# Mutating a minibinder against a SnoaL-like protein

The target was a SnoaL-like domain-containing protein from Hyphomicrobiales.

Target sequence: MDLPDIVNMYFDADSCNDTDALSETFAPDAVVEDEGARHQGVVAILRWWVAAKKAASYVAEPLESTVDGDKALVRAKVSGRFPGSPVTLTYSFTIKDGRIARLEIQ

Starting binder sequence: SEAYFKEVNEILDLGMEAIETQEPKKAKKFITKAEKFAAKAEKAIANGEVGSVQSMQQLIRLLEILISVVRAQQ

Predicted structure:
Amino acid sequence: MDLPDIVNMYFDADSCNDTDALSETFAPDAVVEDEGARHQGVVAILRWWVAAKKAASYVAEPLESTVDGDKALVRAKVSGRFPGSPVTLTYSFTIKDGRIARLEIQ
Amino acid sequence: SEAYFKEVNEILDLGMEAIETQEPKKAKKFITKAEKFAAKAEKAIANGEVGSVQSMQQLIRLLEILISVVRAQQ
């Protein structure tokens, strides 16, 4: 699967539970939107990510992607400790200056 | 282990406030509490007193990152 380098780095860091690598994928003022909540800034994003890993022990597997300009949409199979697992979710990345500026999970 | 997560969230709130206000007293309060928690958590790991070592290590790492951010502002 052909993903932008930074998106590959995100999923690799996520799969390895590598907090440092994950933090390095985001721009300093990046935003994550997930489950109707907005997390702004790297620390808030890491807090969200650690909480999600603790709650669900999830694994996200990219299935397919569409890249259009500075945006990448990735459909991922998310498996974990939650009702309805596994589920396919769409990760919408906005990339600026080689970093994730925005991630929305739907 | 749910008690640890609640305690960490309270400490993270202090750290986020320290970043937002840039007040040295709040930074010191946060760092003191975060370092005390990290030391307690590492001891609990070493003594086999945690339900998930991986989860606790991630919480400790998150606190260490936030400590670094707060110190860099000083």

All structures and binding changes here were predicted computationally, with nothing measured at the bench.

## 1. Ile65Phe

Ile65, on binder helix 3, rested against target Leu46. The Ile65Phe mutant was predicted to bind far less avidly than the starting design, which remained the running best. It could not be placed reliably on the target, so there were no contacts to explain the drop or to show that ring size was to blame.

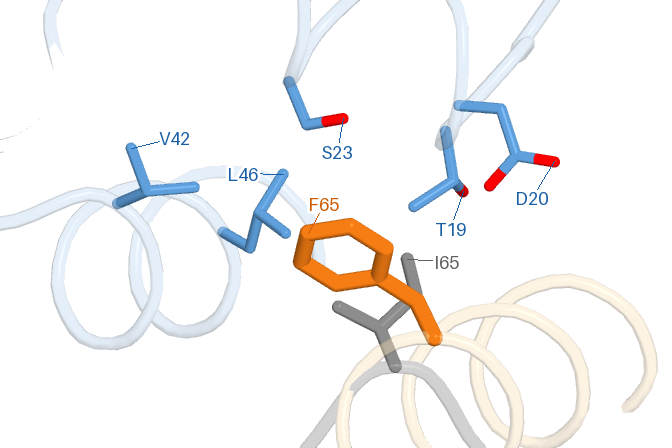
Ile65Phe, with the old side chain in gray, the new one in orange, and target residues including Val42 and Leu46 in blue. Dashes in these pictures mark polar contacts in a single prediction; the text follows the consensus of the predictions, so the two can differ.

## 2. Leu12Gln

Leu12, on binder helix 1, lay against target Arg47. With glutamine introduced here, predicted binding weakened sharply, and leucine stayed. No convincing complex emerged. Leucine can cover the hydrocarbon stretch of an arginine, and a neutral amide may have surrendered that packing without offering enough in return.

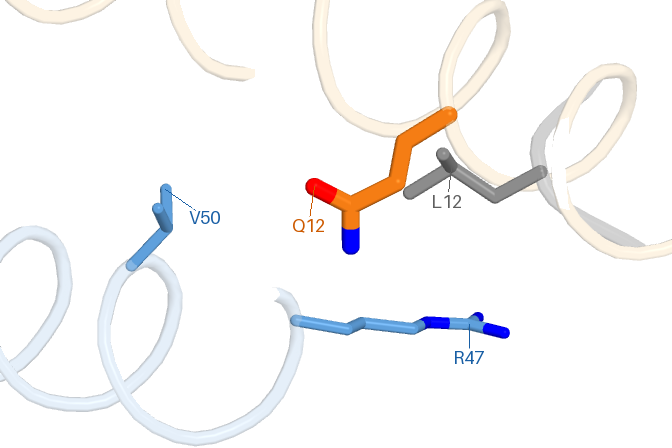
Leu12Gln beside target Arg47 and Val50.

## 3. Gln58Leu

Gln58, on binder helix 3, only grazed target Asn17, Thr19, Trp49, Val50 and Lys53. Versus the running best, Gln58Leu bound better in the prediction and was carried forward. Leucine settled against all of those residues except Thr19. The tryptophan, valine and lysine stem offer a largely nonpolar surface, which probably suited leucine better than a polar amide.

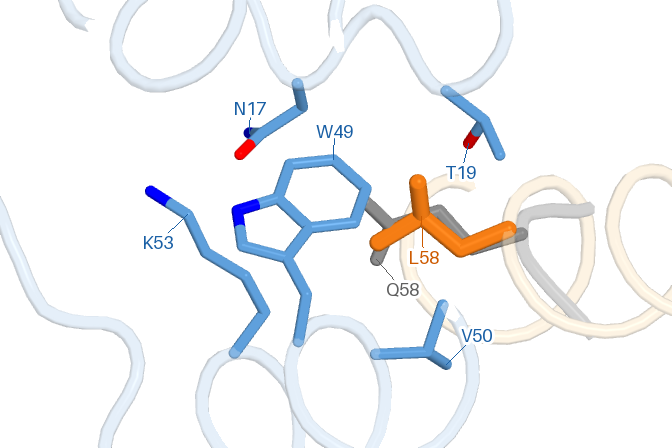
Gln58Leu among target Asn17, Thr19, Trp49, Val50 and Lys53.

## 4. Gln54Tyr

Gln54, on binder helix 3, touched target Asn17 and hydrogen-bonded to it. In silico, Gln54Tyr lowered affinity substantially and was dropped. Tyrosine kept both interactions, and binder Leu59 even gained contact with target Lys54, so the contacts did not account for the loss.

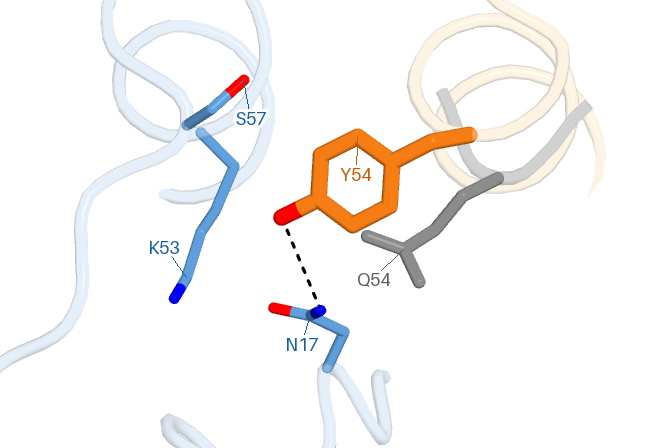
Gln54Tyr with target Asn17, Lys53 and Ser57.

## 5. Asp13Lys

Asp13, on binder helix 1, formed a salt bridge with target Arg47. The Asp13Lys mutant was expected to bind much less avidly than the running best and was set aside. Its binding mode was unresolved, but the likely cause was electrostatic: the mutation removed an ion pair and put a positive charge where the arginine had docked.

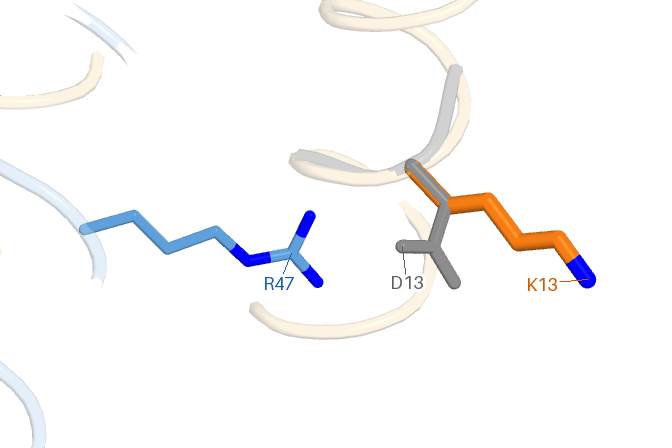
Asp13Lys laid onto the earlier design's pose, next to target Arg47.

## 6. Leu66Tyr

Leu66, on binder helix 3, contacted target Val43. When Leu66Tyr was introduced, computed binding improved, and this became the running best. Tyrosine still leaned on Val43 and added a hydrogen bond to its backbone. Pairing a nonpolar ring with a polar tip apparently outweighed two lost contacts, binder Met16 with target Ala44 and binder Leu59 with target Val50.

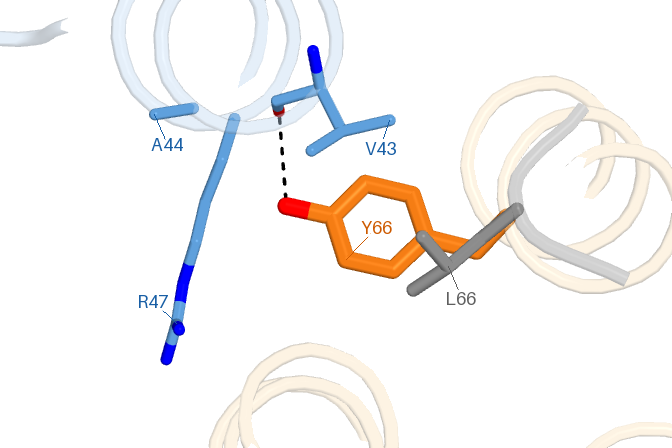
Leu66Tyr alongside target Val43, Ala44 and Arg47.

## 7. Gln54Leu, Arg61His and Tyr66Lys

All three sites were on binder helix 3. Gln54 by now only brushed target Asn17, Arg61 touched target Thr19 and formed a salt bridge with Asp20, and Tyr66 held target Val43. Versus the running best, the triple mutant was predicted to bind far worse and was discarded.

The binder moved to a different pose, with Leu54 against target Lys71, His61 just reaching target Thr66, and Lys66 paired with target Glu64. Losing the arginine and tyrosine interactions together may have released the original site, though no single mutation could be blamed.

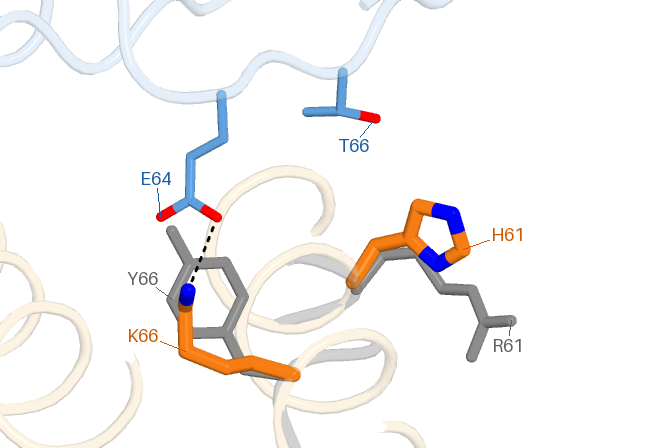
Tyr66Lys and Arg61His near target Glu64 and Thr66, with the old binder laid onto the new pose.

## 8. Val69Glu

Val69, toward the end of binder helix 3, also sat against target Val43. In silico, Val69Glu lowered affinity, so valine was retained. Glutamate still reached Val43, and binder Ser55 picked up a hydrogen bond to target Lys54. The cost plausibly came from pulling a carboxylate partly out of water beside a nonpolar residue, with no positive partner.

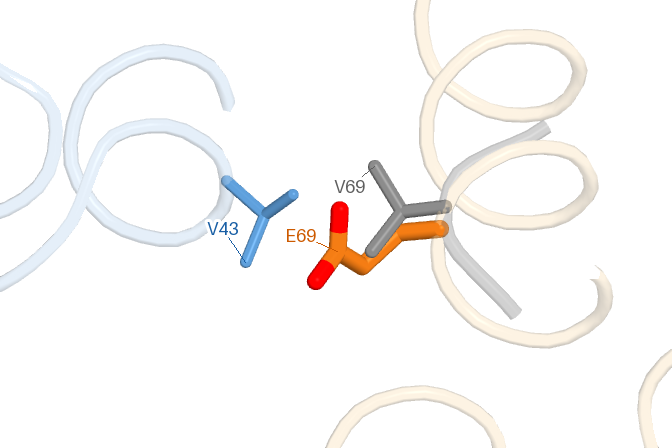
Val69Glu next to target Val43.

## 9. Phe5Trp, Asp13Ser and Leu62Phe

On binder helix 1, Phe5 contacted target Ala51 and Lys54, while Asp13 paired with target Arg47. Leu62, on helix 3, nestled among target Leu46, Arg47 and Val50. This mutant was predicted to bind far less avidly than the running best and went no further. No dependable pose was found. Two enlarged side chains and a missing salt bridge were all plausible contributors, but their effects could not be separated.

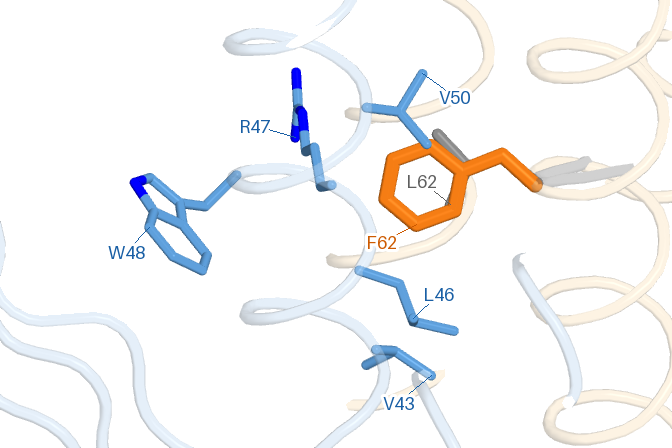
Leu62Phe laid onto the earlier design's pose, with target residues including Leu46, Arg47 and Val50.

## 10. Asn9Ile, Gln54Leu and Leu62Ile

Asn9, on binder helix 1, made hydrogen bonds with target Arg47, including through backbone. On helix 3, Gln54 skimmed target Asn17 and Leu62 met target Leu46, Arg47 and Val50. With all three mutations introduced, modelled binding weakened greatly, and none was kept. The binder's placement was uncertain. Isoleucine cannot reproduce asparagine's side-chain hydrogen bonding and branches closer to the backbone than leucine, so either change might have hurt, as might Gln54Leu.

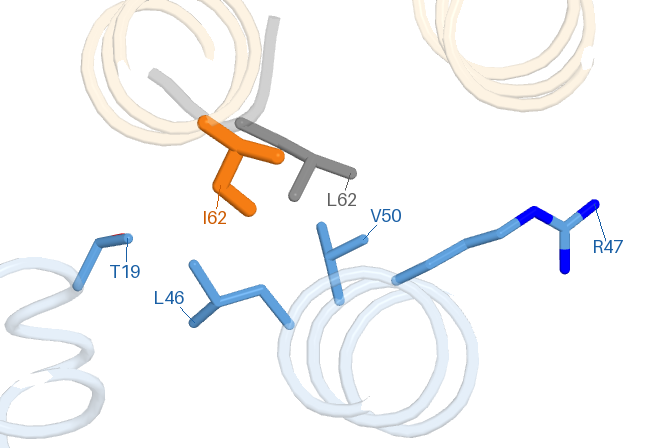
Leu62Ile with target Thr19, Leu46, Arg47 and Val50.

## 11. Met16Asp, Glu20Ala and Ser52Asp

Met16, on binder helix 1, touched target Val43. Neither Glu20 on the same helix nor Ser52 in a binder loop had a lasting target contact. Versus the running best, this combination was computed to bind better, and all three mutations were carried forward.

Asp16 formed a salt bridge with target Arg47, while Ala20 and Asp52 made no consistent contact. Binder Leu59 regained target Val50, although Phe5 lost target Ala51 and Tyr66 lost its hydrogen bond to target Val43. The new ion pair was a tempting explanation, but Met16Asp was never tested alone, so the gain belonged to the set.

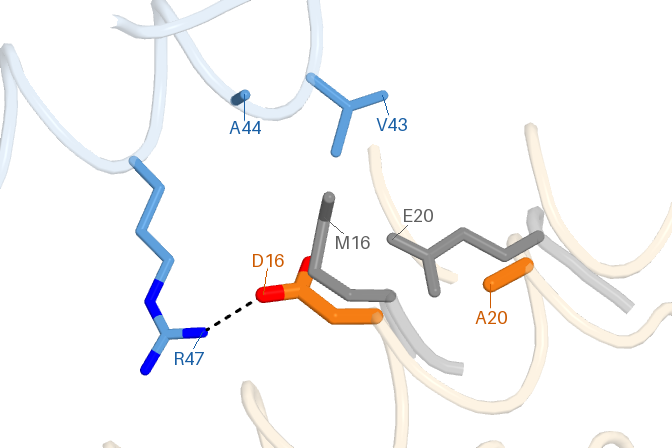
Met16Asp and Glu20Ala with target Val43, Ala44 and Arg47.

## 12. Leu58Gly

Binder Leu58 covered target Asn17, Trp49, Val50 and Lys53. In silico, Leu58Gly cut affinity severely, and leucine stayed. Glycine managed only a glancing contact with target Thr19. Binder Tyr66 gained target Arg47, but binder Ile19 and Leu59 lost target Val43 and Val50, respectively. Together with the glutamine comparison, this suggested that position 58 needed nonpolar bulk, though glycine may also have loosened the helix.

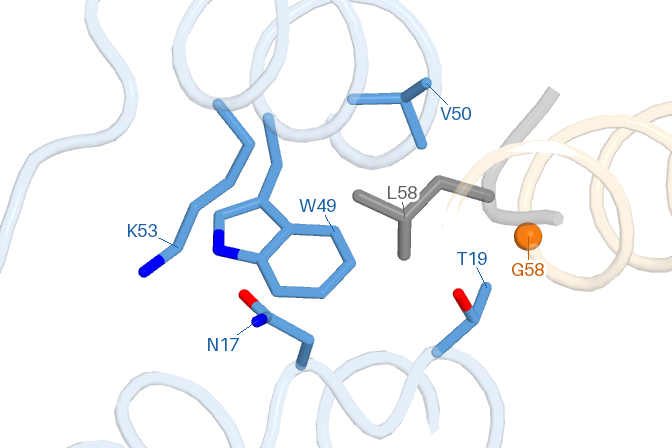
Leu58Gly among target Asn17, Thr19, Trp49, Val50 and Lys53.

## 13. Leu59Tyr

Leu59, on binder helix 3, rested on target Val50. The Leu59Tyr mutant was predicted to bind more avidly than the running best and replaced it. Tyrosine kept that contact and extended to target Lys54. Aromatic rings pack well along lysine's hydrocarbon stem, and the longer side chain probably helped by spanning both residues.

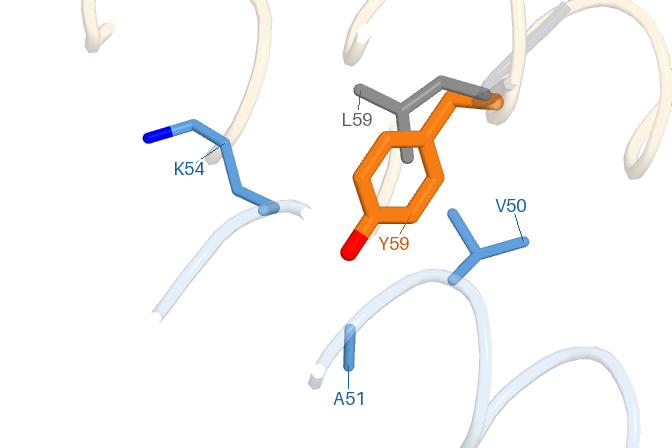
Leu59Tyr beside target Val50, Ala51 and Lys54.

## 14. Ile65Tyr

Binder Ile65 still lay against target Leu46. When Ile65Tyr was introduced, predicted binding stayed about the same, so isoleucine remained. Tyrosine touched target Val42 and Val43 as well as Leu46, but the wider footprint brought no clear benefit. A ring could evidently fit here. The contrast with Ile65Phe might have reflected the hydroxyl group or the mutations accumulated in between.

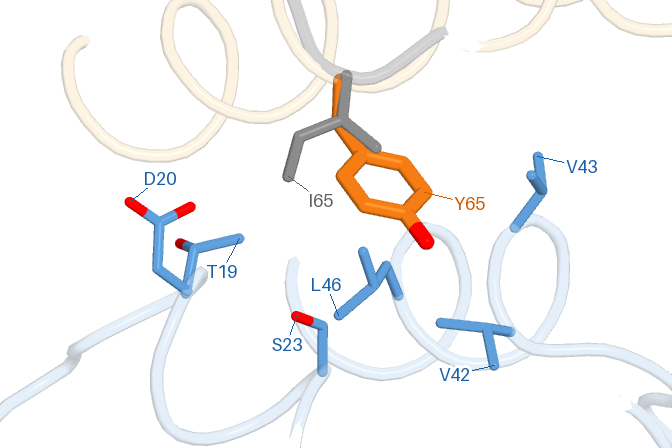
Ile65Tyr with target residues including Val42, Val43 and Leu46.

## 15. Leu12Glu

Binder Leu12 flanked target Arg47. Versus the running best, Leu12Glu was expected to bind about equally well and was not adopted. Glutamate kept the packing and added a salt bridge, but binder Asn9 lost its hydrogen bonds to the same arginine. This looked like an even trade. The charge may have supplied compensation that glutamine could not, although the two were tested in different backgrounds.

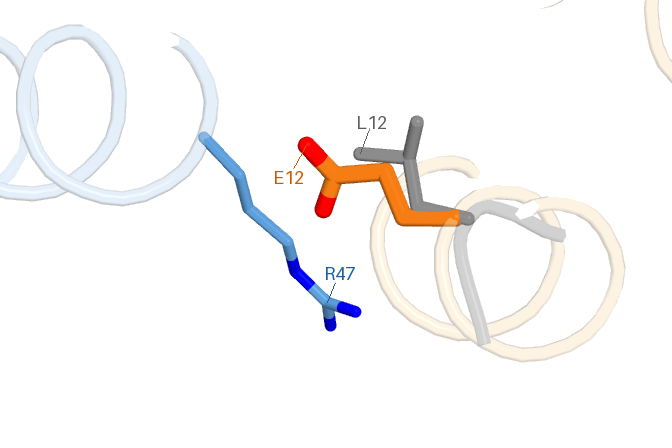
Leu12Glu next to target Arg47.

## 16. Lys28Glu, Ser55Gly and Ile67Leu

Ser55, early in binder helix 3, touched target Lys54. Binder Lys28 on helix 2 and Ile67 on helix 3 had no persistent target contact. In silico, the trio lowered affinity drastically and was rejected. There was no trustworthy complex to inspect. Glycine could have cost a contact and frayed the helix, or the other mutations could have disturbed the binder's own fold.

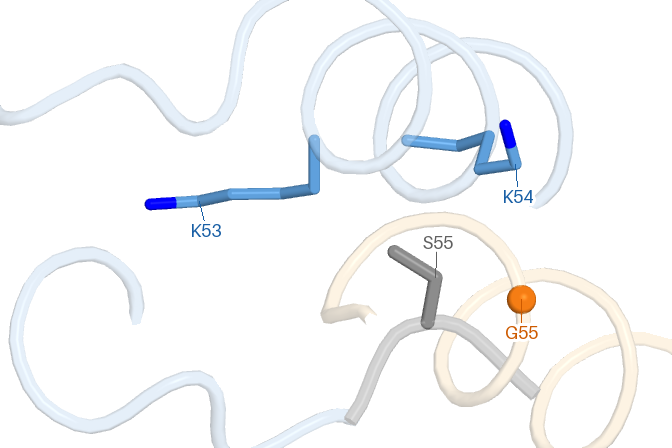
Ser55Gly laid onto the earlier design's pose, near target Lys53 and Lys54.

## 17. Gln54Asn

Binder Gln54 made only marginal contact with target Asn17. The Gln54Asn mutant was predicted to bind much as the running best did, and glutamine was kept. The shorter amide no longer made steady contact with the target, suggesting that the Asn17 contact had contributed little at this stage.

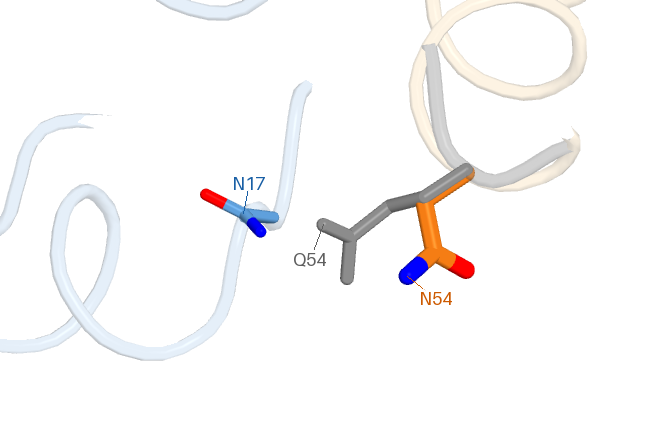
Gln54Asn near target Asn17.

## The overall best design

The best design came from mutant 13 and carried Met16Asp, Glu20Ala, Ser52Asp, Gln58Leu, Leu59Tyr and Leu66Tyr. It was predicted to bind far better than the starting design, with a confidently modelled interface.

Final sequence: SEAYFKEVNEILDLGDEAIATQEPKKAKKFITKAEKFAAKAEKAIANGEVGDVQSMQLYIRLLEIYISVVRAQQ

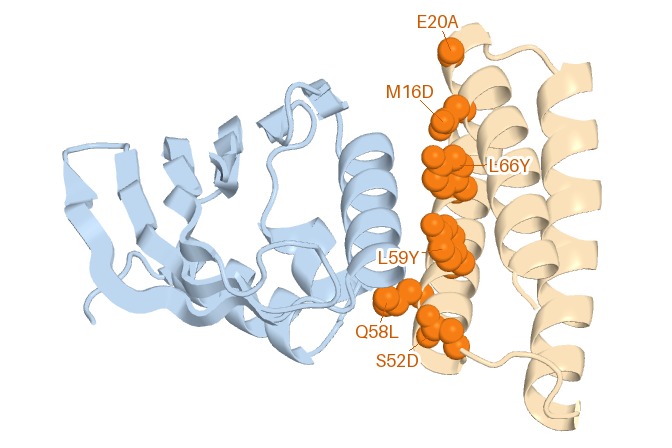
The final complex, with the target in pale blue, the binder in pale orange, and side chains that differ from the start as orange spheres.

## What this target wants from a binder

The predictions favored surrounding target Arg47 from binder helix 1, with acidic residues at 13 and 16, a hydrogen-bonding asparagine at 9, and leucine or glutamate at 12. On the same helix, Phe5 packed against target Lys54 and Glu2 formed a salt bridge with it.

On binder helix 3, they favored a mostly nonpolar face: leucine at 58 against target Trp49 and Val50, tyrosine at 59 across target Val50 and Lys54, and tyrosine at 66 and valine at 69 on target Val43. Position 65 accepted isoleucine or tyrosine over target Leu46. Binder Leu62 at the center and Arg61 opposite target Asp20 looked worth preserving, though both were changed only in combinations.

The predictions disfavored lysine at binder position 13, glutamine at 12, glycine at 58, glutamate at 69 and, at least in the starting background, phenylalanine at 65. Position 54 tolerated either amide but not tyrosine.